The target was the co-chaperone DjlA N-terminal domain-containing protein from Labilithrix, possibly a single domain of it.

Target sequence: MAAIANIEKVVPEKVALPPVEQRAVLEIAYLSVAADHTINEDEEVAFRALAKRLAGASEGEREAQALLSKFDGHMDRDDADARLRELAKALTSPGSRELAYKMAYTLALADLASSDQEFEFDLQLIDALGLTQETVDRLTEEVMTALDPG

Starting minibinder sequence: SEFIEELIEFLDYLKEKVDDERVQRRIRHVIRVLKFFLRQSEYGLDEDEEEAFEVVKDLVEFLEKHHEDMSDEEVIEIFKKFKEYMQQ

Predicted structure:
Amino acid sequence: MAAIANIEKVVPEKVALPPVEQRAVLEIAYLSVAADHTINEDEEVAFRALAKRLAGASEGEREAQALLSKFDGHMDRDDADARLRELAKALTSPGSRELAYKMAYTLALADLASSDQEFEFDLQLIDALGLTQETVDRLTEEVMTALDPG
Amino acid sequence: SEFIEELIEFLDYLKEKVDDERVQRRIRHVIRVLKFFLRQSEYGLDEDEEEAFEVVKDLVEFLEKHHEDMSDEEVIEIFKKFKEYMQQ
């Protein structure tokens, strides 16, 4: 799996979300790395980096560890889809749904995967967040711009 | 790379010829990954072409599973064009 420099730049420096939305964004990102039923070392490092950027070094690490400790390799797709829809309902602050998608997309790029499982998760996430294809296209361009080696 | 750019152009064309929305979204998903490869290749090594090939291989496997959602002529044309691009 390829390492991506500047991965934390996907998260704006001064994002302030209510705690419930911060946790929802992080859990959506966790589901993204768990979608293939494995979490490799590169994905774990990327996820922790994004969590620390979003929630701060101490709180982000604590939340990331709590989520990663729940992983047992047995993520059912129907359960994940239902959880995604529940988490999306919590995301009411401006830009929170877009941030969730950008974080999930960034983590998918860390795996460089286009598997059927990655596709199904992407489809479920877009639908759960209520994003248009035009918005998704814009968000993926923003991620690529943020990740440019500079 | 020229290879990845040509592949993206072919997939854009193919996307417009396919009637099935799910297949269209699968092609869009592959295009997004290939665009990332293209952008990174402007700063990286030729290794991206091998990874791009794997991404397209996954798409071909998806299309084989779902060809009943497409006309037989479309499926045959897709495979012919894919083979032509891969032979260059």

None of these binders was made or tested, and every structure and binding effect described here is a computed prediction.

## Mutant 1: Val33Leu

Val33, in the binder's second helix, only grazed the target's Ala113. Replacing it with leucine improved predicted binding, and this mutant became the running best.

Leu33 lay against Leu112 and Ser114 in a target loop. Nearby, the binder's Asp58 gained a hydrogen bond to Ser114 while its Arg26 lost one. Leucine is one carbon longer than valine, and that reach probably filled space the shorter side chain had left open.

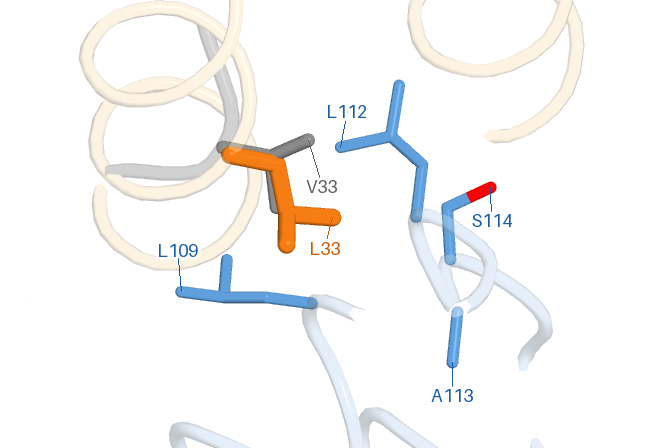
Val33Leu beside target Leu112, Ala113 and Ser114, with the old side chain in gray, the new one in orange and target residues in blue. These views use one predicted model apiece and draw its polar contacts as dashes; the discussion ignores those that don't recur across predictions.

## Mutant 2: Arg26Val

Arg26, also in the second helix, formed a salt bridge with target Asp116, hydrogen-bonded to the backbone of Ser114 and rested on Phe119. With valine in its place, predicted binding was reduced, and the mutation was dropped.

Val26 touched the target's Phe119 and Leu123 but could make neither polar interaction. The added hydrophobic contact apparently did not compensate for a long, charged side chain that tied the helix to the target loop.

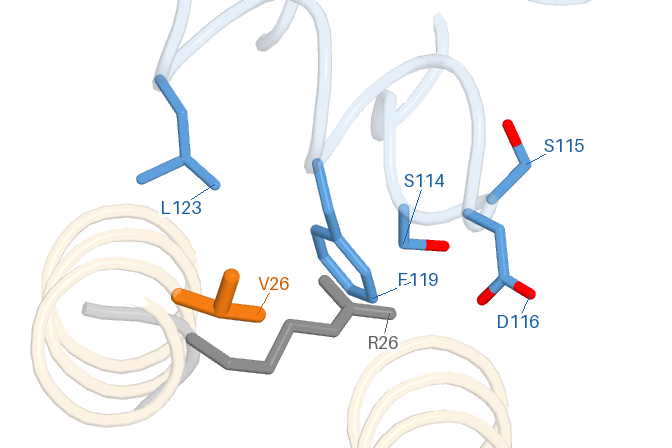
Arg26Val with target Ser114, Asp116, Phe119 and Leu123.

## Mutant 3: Arg39Gln and Tyr43Phe

Both positions lie late in the binder's second helix. Arg39 formed salt bridges with target Glu141 and Asp148 and contacted Met144 and Thr145, while Tyr43 hydrogen-bonded to Asp148 and leaned on Pro149. Predicted binding was essentially unchanged by the pair, so the running best stayed.

Gln39 hydrogen-bonded to the backbone of target Met144, and Phe43 sat against Pro149 and Gly150. The new contacts may have offset the lost ones, or the salt bridges near the target's C-terminus may have contributed little.

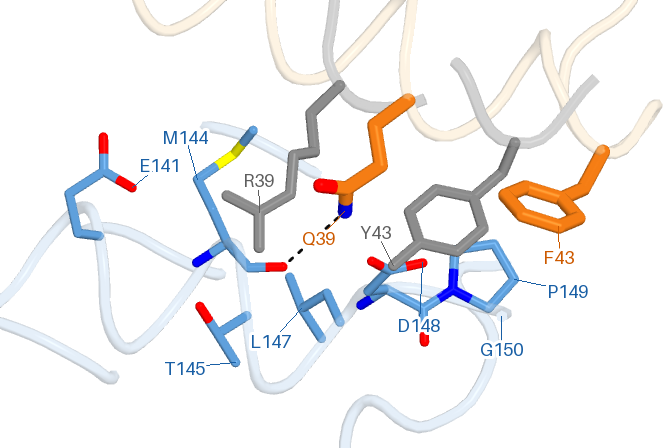
Arg39Gln and Tyr43Phe with target Glu141, Met144, Asp148, Pro149 and Gly150.

## Mutant 4: Arg22Tyr

Near the start of the binder's second helix, Arg22 touched target Phe119 and formed a salt bridge with Glu120. Tyrosine left predicted binding about where it had been and was not adopted here.

Tyr22 spread across the target's Phe119, Glu120 and Leu123 and hydrogen-bonded to Glu120. Trading a charge pair for a hydrogen bond and broader packing seemed to be an even exchange.

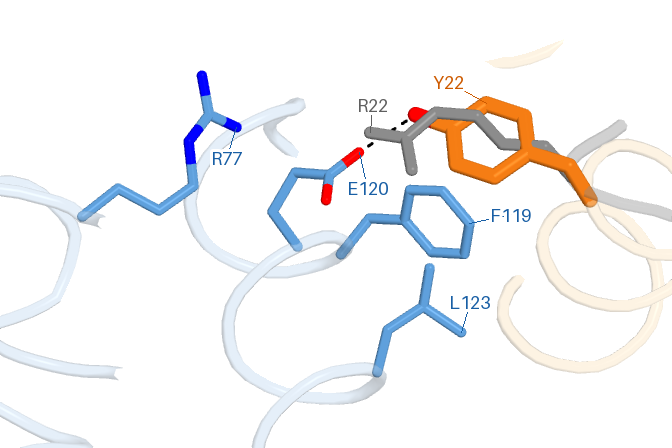
Arg22Tyr with target Phe119, Glu120 and Leu123.

## Mutant 5: Glu51Phe

Glu51, in the binder's third helix, lay against target Met1 and hydrogen-bonded to its backbone. A phenylalanine here made no clear difference to predicted binding, and the glutamate was retained.

Phe51 contacted target Leu112 instead, but the binder's Leu33 and Val55 both lost touch with that residue. The ring may simply have taken over a surface that was already covered.

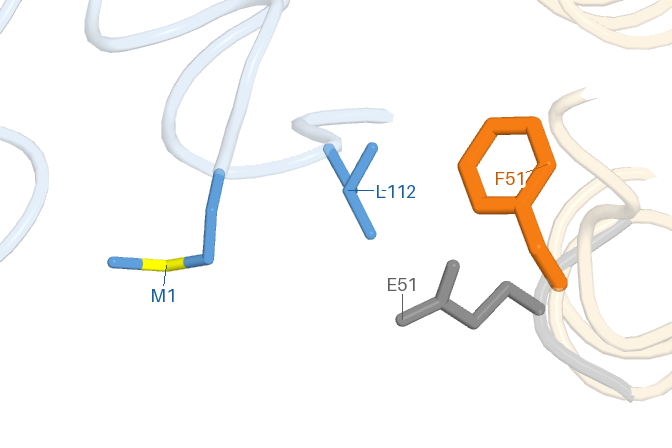
Glu51Phe with target Met1 and Leu112.

## Mutant 6: Val55Ala

From the binder's third helix, Val55 met target Leu112 and Ser114. Shortening it to alanine reduced predicted binding, so valine stayed.

Ala55 only brushed Ser114, and the binder's Leu33 also lost its contact with Leu112. Other binder residues picked up contacts with the loop, but removing valine's methyl groups probably left the fit around it looser.

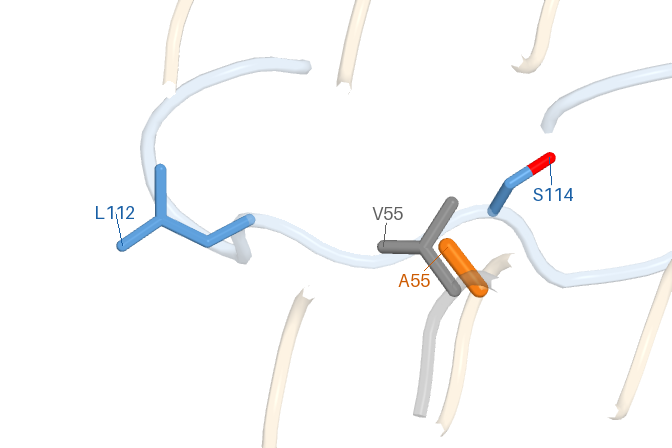
Val55Ala with target Leu112 and Ser114.

## Mutant 7: Arg25Lys

Arg25, in the binder's second helix, lay across target Phe119 and Leu123 and formed a salt bridge with Asp127. Predicted binding held steady with lysine, and the running best was kept.

Lys25 preserved the contacts with Phe119 and Leu123 but not the salt bridge. This suggested that the hydrocarbon stem, which both amino acids have, mattered more here than the charge pair.

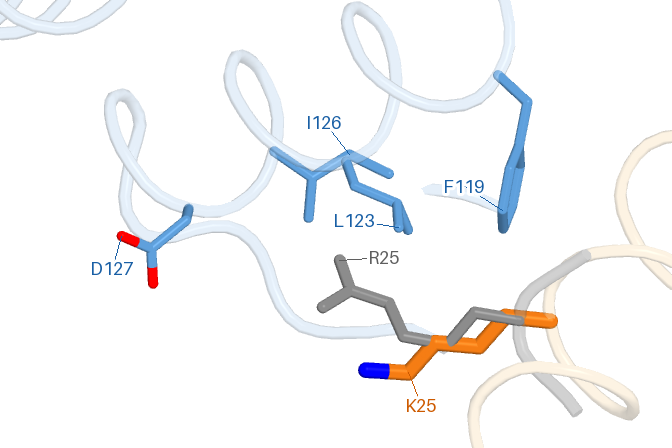
Arg25Lys with target Phe119, Leu123 and Asp127.

## Mutant 8: Arg26Thr

Threonine replaced the binder's Arg26, which linked target Asp116, Phe119 and the Ser114 backbone. Predicted binding was sharply reduced, and the mutant was discarded.

The complex could not be modelled reliably, so no new contacts could be assigned. Like valine, threonine is short and uncharged, and it presumably could not replace arginine's polar links. The contacts did not explain why it fared so much worse than valine.

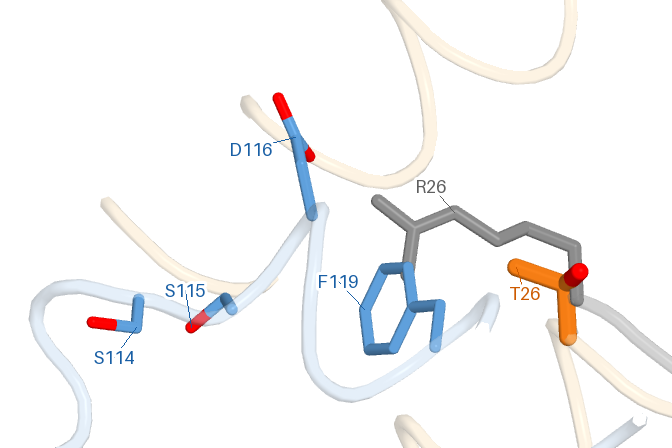
Arg26Thr with target Ser114, Asp116 and Phe119.

## Mutant 9: His29Tyr

His29, in the middle of the binder's second helix, rested against target Phe119 and Asp122. Predicted binding improved with tyrosine, making this the new running best, with Leu33 carried along.

Tyr29 kept both contacts and added a hydrogen bond to the backbone of target Ala113. The longer side chain probably placed its hydroxyl within reach of the loop without giving up the ring's packing.

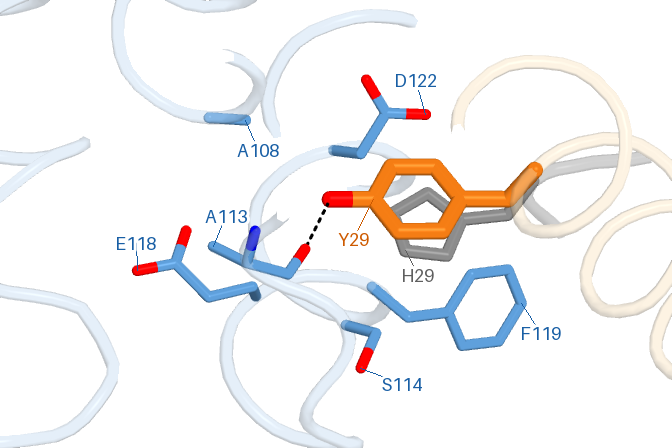
His29Tyr with target Ala113, Phe119 and Asp122.

## Mutant 10: Leu7Met and Tyr43His

Leu7, in the binder's first helix, had no consistent contact with the target. Tyr43 lay against target Asp148 and Pro149 and hydrogen-bonded to the former. Together the mutations greatly reduced predicted binding, and neither was kept.

No dependable binding arrangement emerged, leaving the cause unclear. Methionine might have disturbed the binder's own fold, or histidine might have covered Pro149 less well than tyrosine or phenylalanine had. Neither mutation was tried alone.

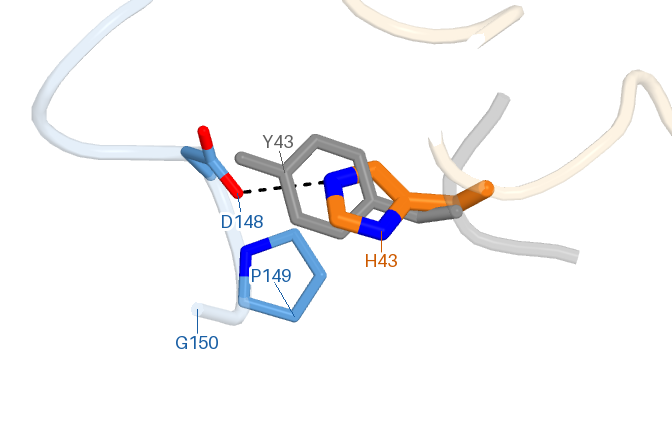
Tyr43His with target Asp148, Pro149 and Gly150.

## Mutant 11: Phe36Asp and Glu47Tyr

Phe36, in the binder's second helix, sat among the target's Ile4, Leu109 and Leu147. Glu47, in the following loop, made only glancing contact with target Met1 and Ala2. The double mutant showed a large reduction in predicted binding and was set aside.

Asp36 hydrogen-bonded to target Tyr105 and touched Leu109 and Met144 but no longer reached Ile4 or Leu147. Tyr47 found no lasting partner. Swapping a large ring for a small, charged group in hydrophobic surroundings was a plausible cause, although this pair could not separate the two effects.

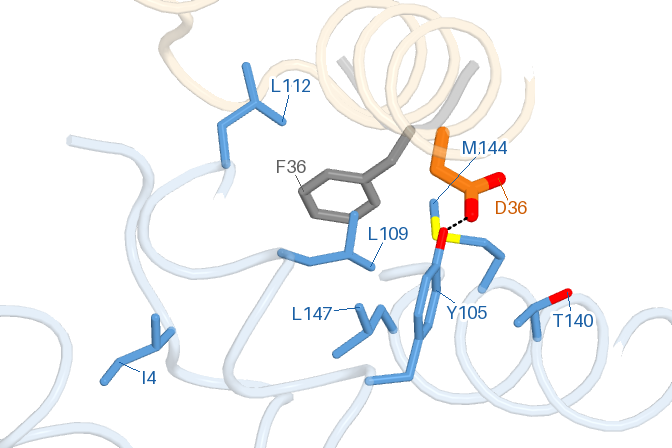
Phe36Asp with target Ile4, Tyr105, Leu109, Met144 and Leu147.

## Mutant 12: Leu33Lys

The binder's Leu33 contacted target Leu112 and Ser114. Changing it to lysine reduced predicted binding, and leucine remained in the running best.

Lys33 formed a salt bridge with target Glu118 and hydrogen bonds to the backbones of Ala108, Asp111 and Ala113. However, leucine's packing was gone, as were the hydrogen bonds from binder Tyr29 to Ala113 and from binder Asp58 to Ser114. Burying a charge means stripping away its water, and the new bonds probably did not repay that cost and the lost contacts.

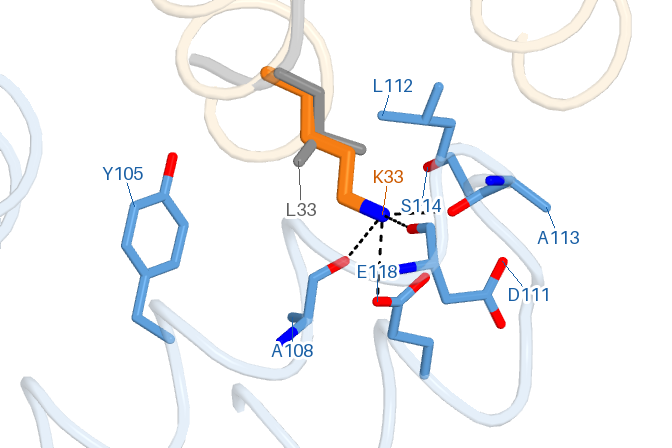
Leu33Lys with target Ala108, Asp111, Leu112, Ala113 and Glu118.

## Mutant 13: Phe36Val

This time the binder's Phe36, with its contacts to target Ile4, Leu109 and Leu147, was changed alone. Predicted binding fell steeply with valine, so the mutation went no further.

Val36 touched the target's Leu109 and Met144 but, like aspartate, missed Ile4 and Leu147. Since valine is nonpolar, hydrophobicity alone appeared insufficient. The site probably needed a side chain large enough to span it.

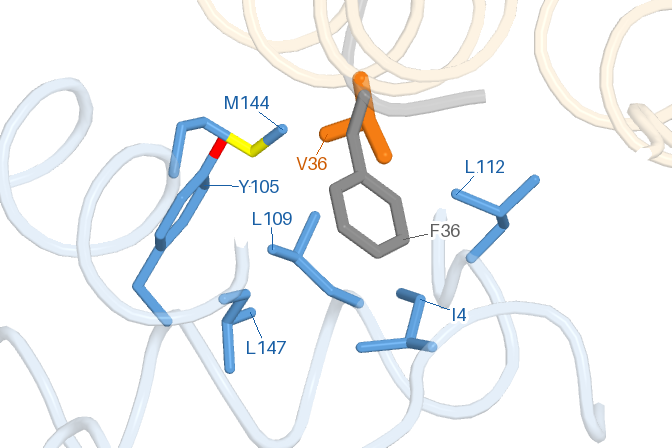
Phe36Val with target Ile4, Leu109, Met144 and Leu147.

## Mutant 14: Arg22Tyr and Arg32Gly

In the running best, Arg22 formed a salt bridge with target Glu120. Arg32, further along the same binder helix, formed one with Asp122 and touched Thr140. The combination improved predicted binding, and both mutations joined Leu33 and Tyr29 in the new running best.

Tyr22 again covered target Phe119 and Leu123 and hydrogen-bonded to Glu120, while Gly32 came only lightly against Tyr105, Leu109 and Met144. Removing a bulky arginine may have let the helix settle more comfortably, though the contacts offered no clear explanation. Arg22Tyr alone had been neutral, but that was before Tyr29 was present, and Arg32Gly was never tried alone. The gain therefore belonged to the pair.

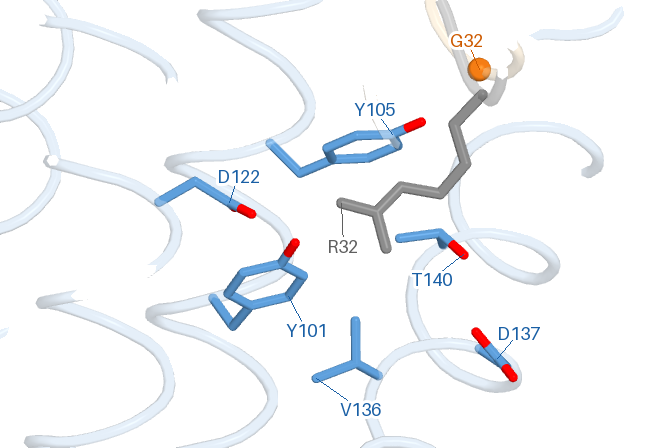
Arg32Gly with target Tyr105, Asp122 and Thr140.

## Mutant 15: Asp58Asn

Asp58, in the binder's third helix, touched target Ser114 and hydrogen-bonded to it. With asparagine, predicted binding was effectively unchanged, and the aspartate stayed.

Asn58 made the same interactions. The two side chains are similar in shape and both can accept a hydrogen bond, so the negative charge seemed dispensable.

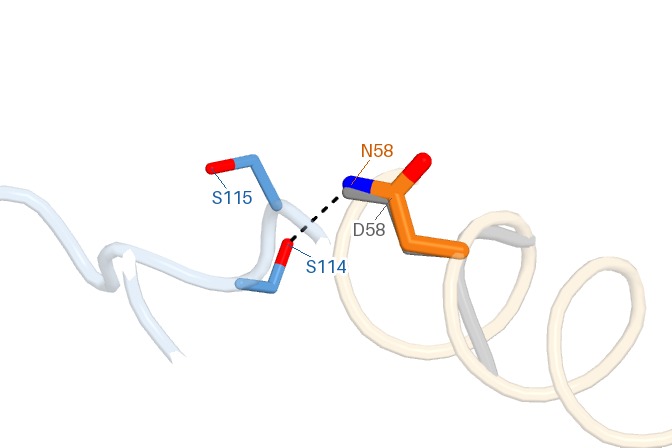
Asp58Asn with target Ser114 and Ser115.

## Mutant 16: Arg26Phe and Phe37Tyr

The binder's Arg26 still engaged target Asp116, Phe119 and the Ser114 backbone, and Phe37, later in the same helix, rested on Leu112. Mutating both reduced predicted binding by a wide margin, and the running best stood.

Phe26 retained only the contact with Phe119, and Tyr37 scarcely reached Leu112. The binder's Tyr29 also lost its hydrogen bond to Ala113. The result fitted the earlier signs that position 26 needed arginine's polar links, but Phe37Tyr may have shared the blame.

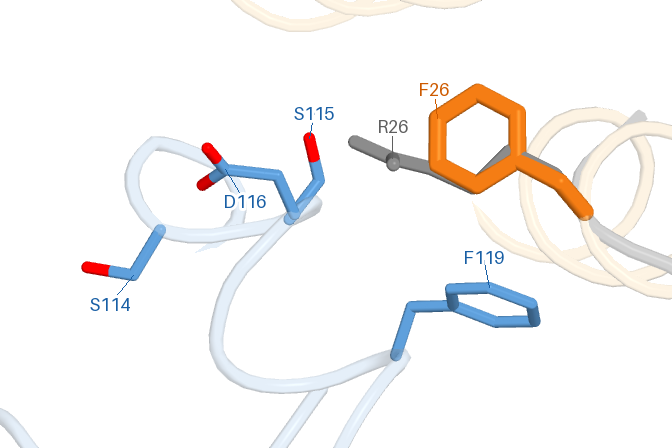
Arg26Phe with target Ser114, Asp116 and Phe119.

## Mutant 17: Tyr29Phe

The binder's Tyr29 lay against target Phe119 and Asp122 and hydrogen-bonded to the Ala113 backbone. Phenylalanine, which lacks only the hydroxyl, greatly reduced predicted binding and was not carried forward.

The binder shifted on the target, and Phe29 moved against Tyr105, Ala108 and Ser114. Binder Tyr22 lost its hydrogen bond to Glu120, and binder Arg26 lost its bond to the Ser114 backbone. A polar group probably helped hold this ring in place, with histidine serving adequately and tyrosine better.

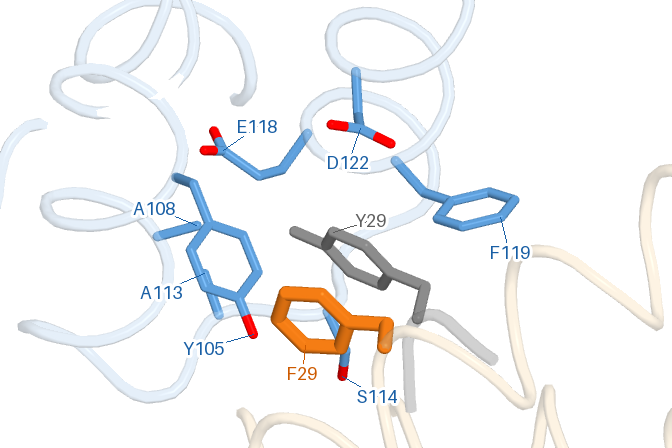
Tyr29Phe with target Tyr105, Ala108, Ala113, Ser114, Phe119 and Asp122.

## What the predictions favor

The best design overall was mutant 14, carrying Arg22Tyr, His29Tyr, Arg32Gly and Val33Leu. Its predicted binding was greatly improved over the starting design, and its interface was modelled with confidence.

Final sequence: SEFIEELIEFLDYLKEKVDDEYVQRRIRYVIGLLKFFLRQSEYGLDEDEEEAFEVVKDLVEFLEKHHEDMSDEEVIEIFKKFKEYMQQ

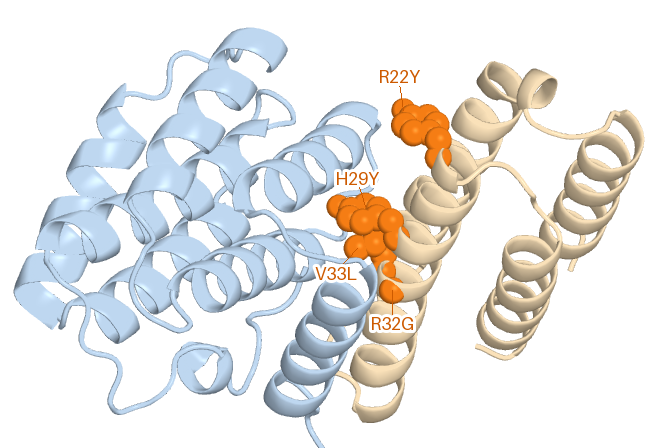
The final complex, with the target in pale blue, the binder in pale orange and the side chains that differ from the start as orange spheres.

The predictions favor a binder whose second helix carries the interface, supported by its third. Around the target's Leu112 to Asp116, they call for arginine at binder position 26 to reach Asp116 and the Ser114 backbone, and tyrosine at 29 to bond with the Ala113 backbone. Leucine at 33 and valine at 55 supply close hydrophobic packing against the same loop. The patch formed by target Ile4, Leu109, Met144 and Leu147 favors a large hydrophobic side chain, phenylalanine, at binder position 36. Tyrosine at 22 and glycine at 32 are supported as a pair.

There appears to be more freedom at binder positions 25, 39, 51 and 58, where the substitutions tried had little predicted effect. The changes to avoid are short or uncharged replacements at 26, loss of the hydroxyl at 29, a charge at 33, and smaller side chains at 36 or 55.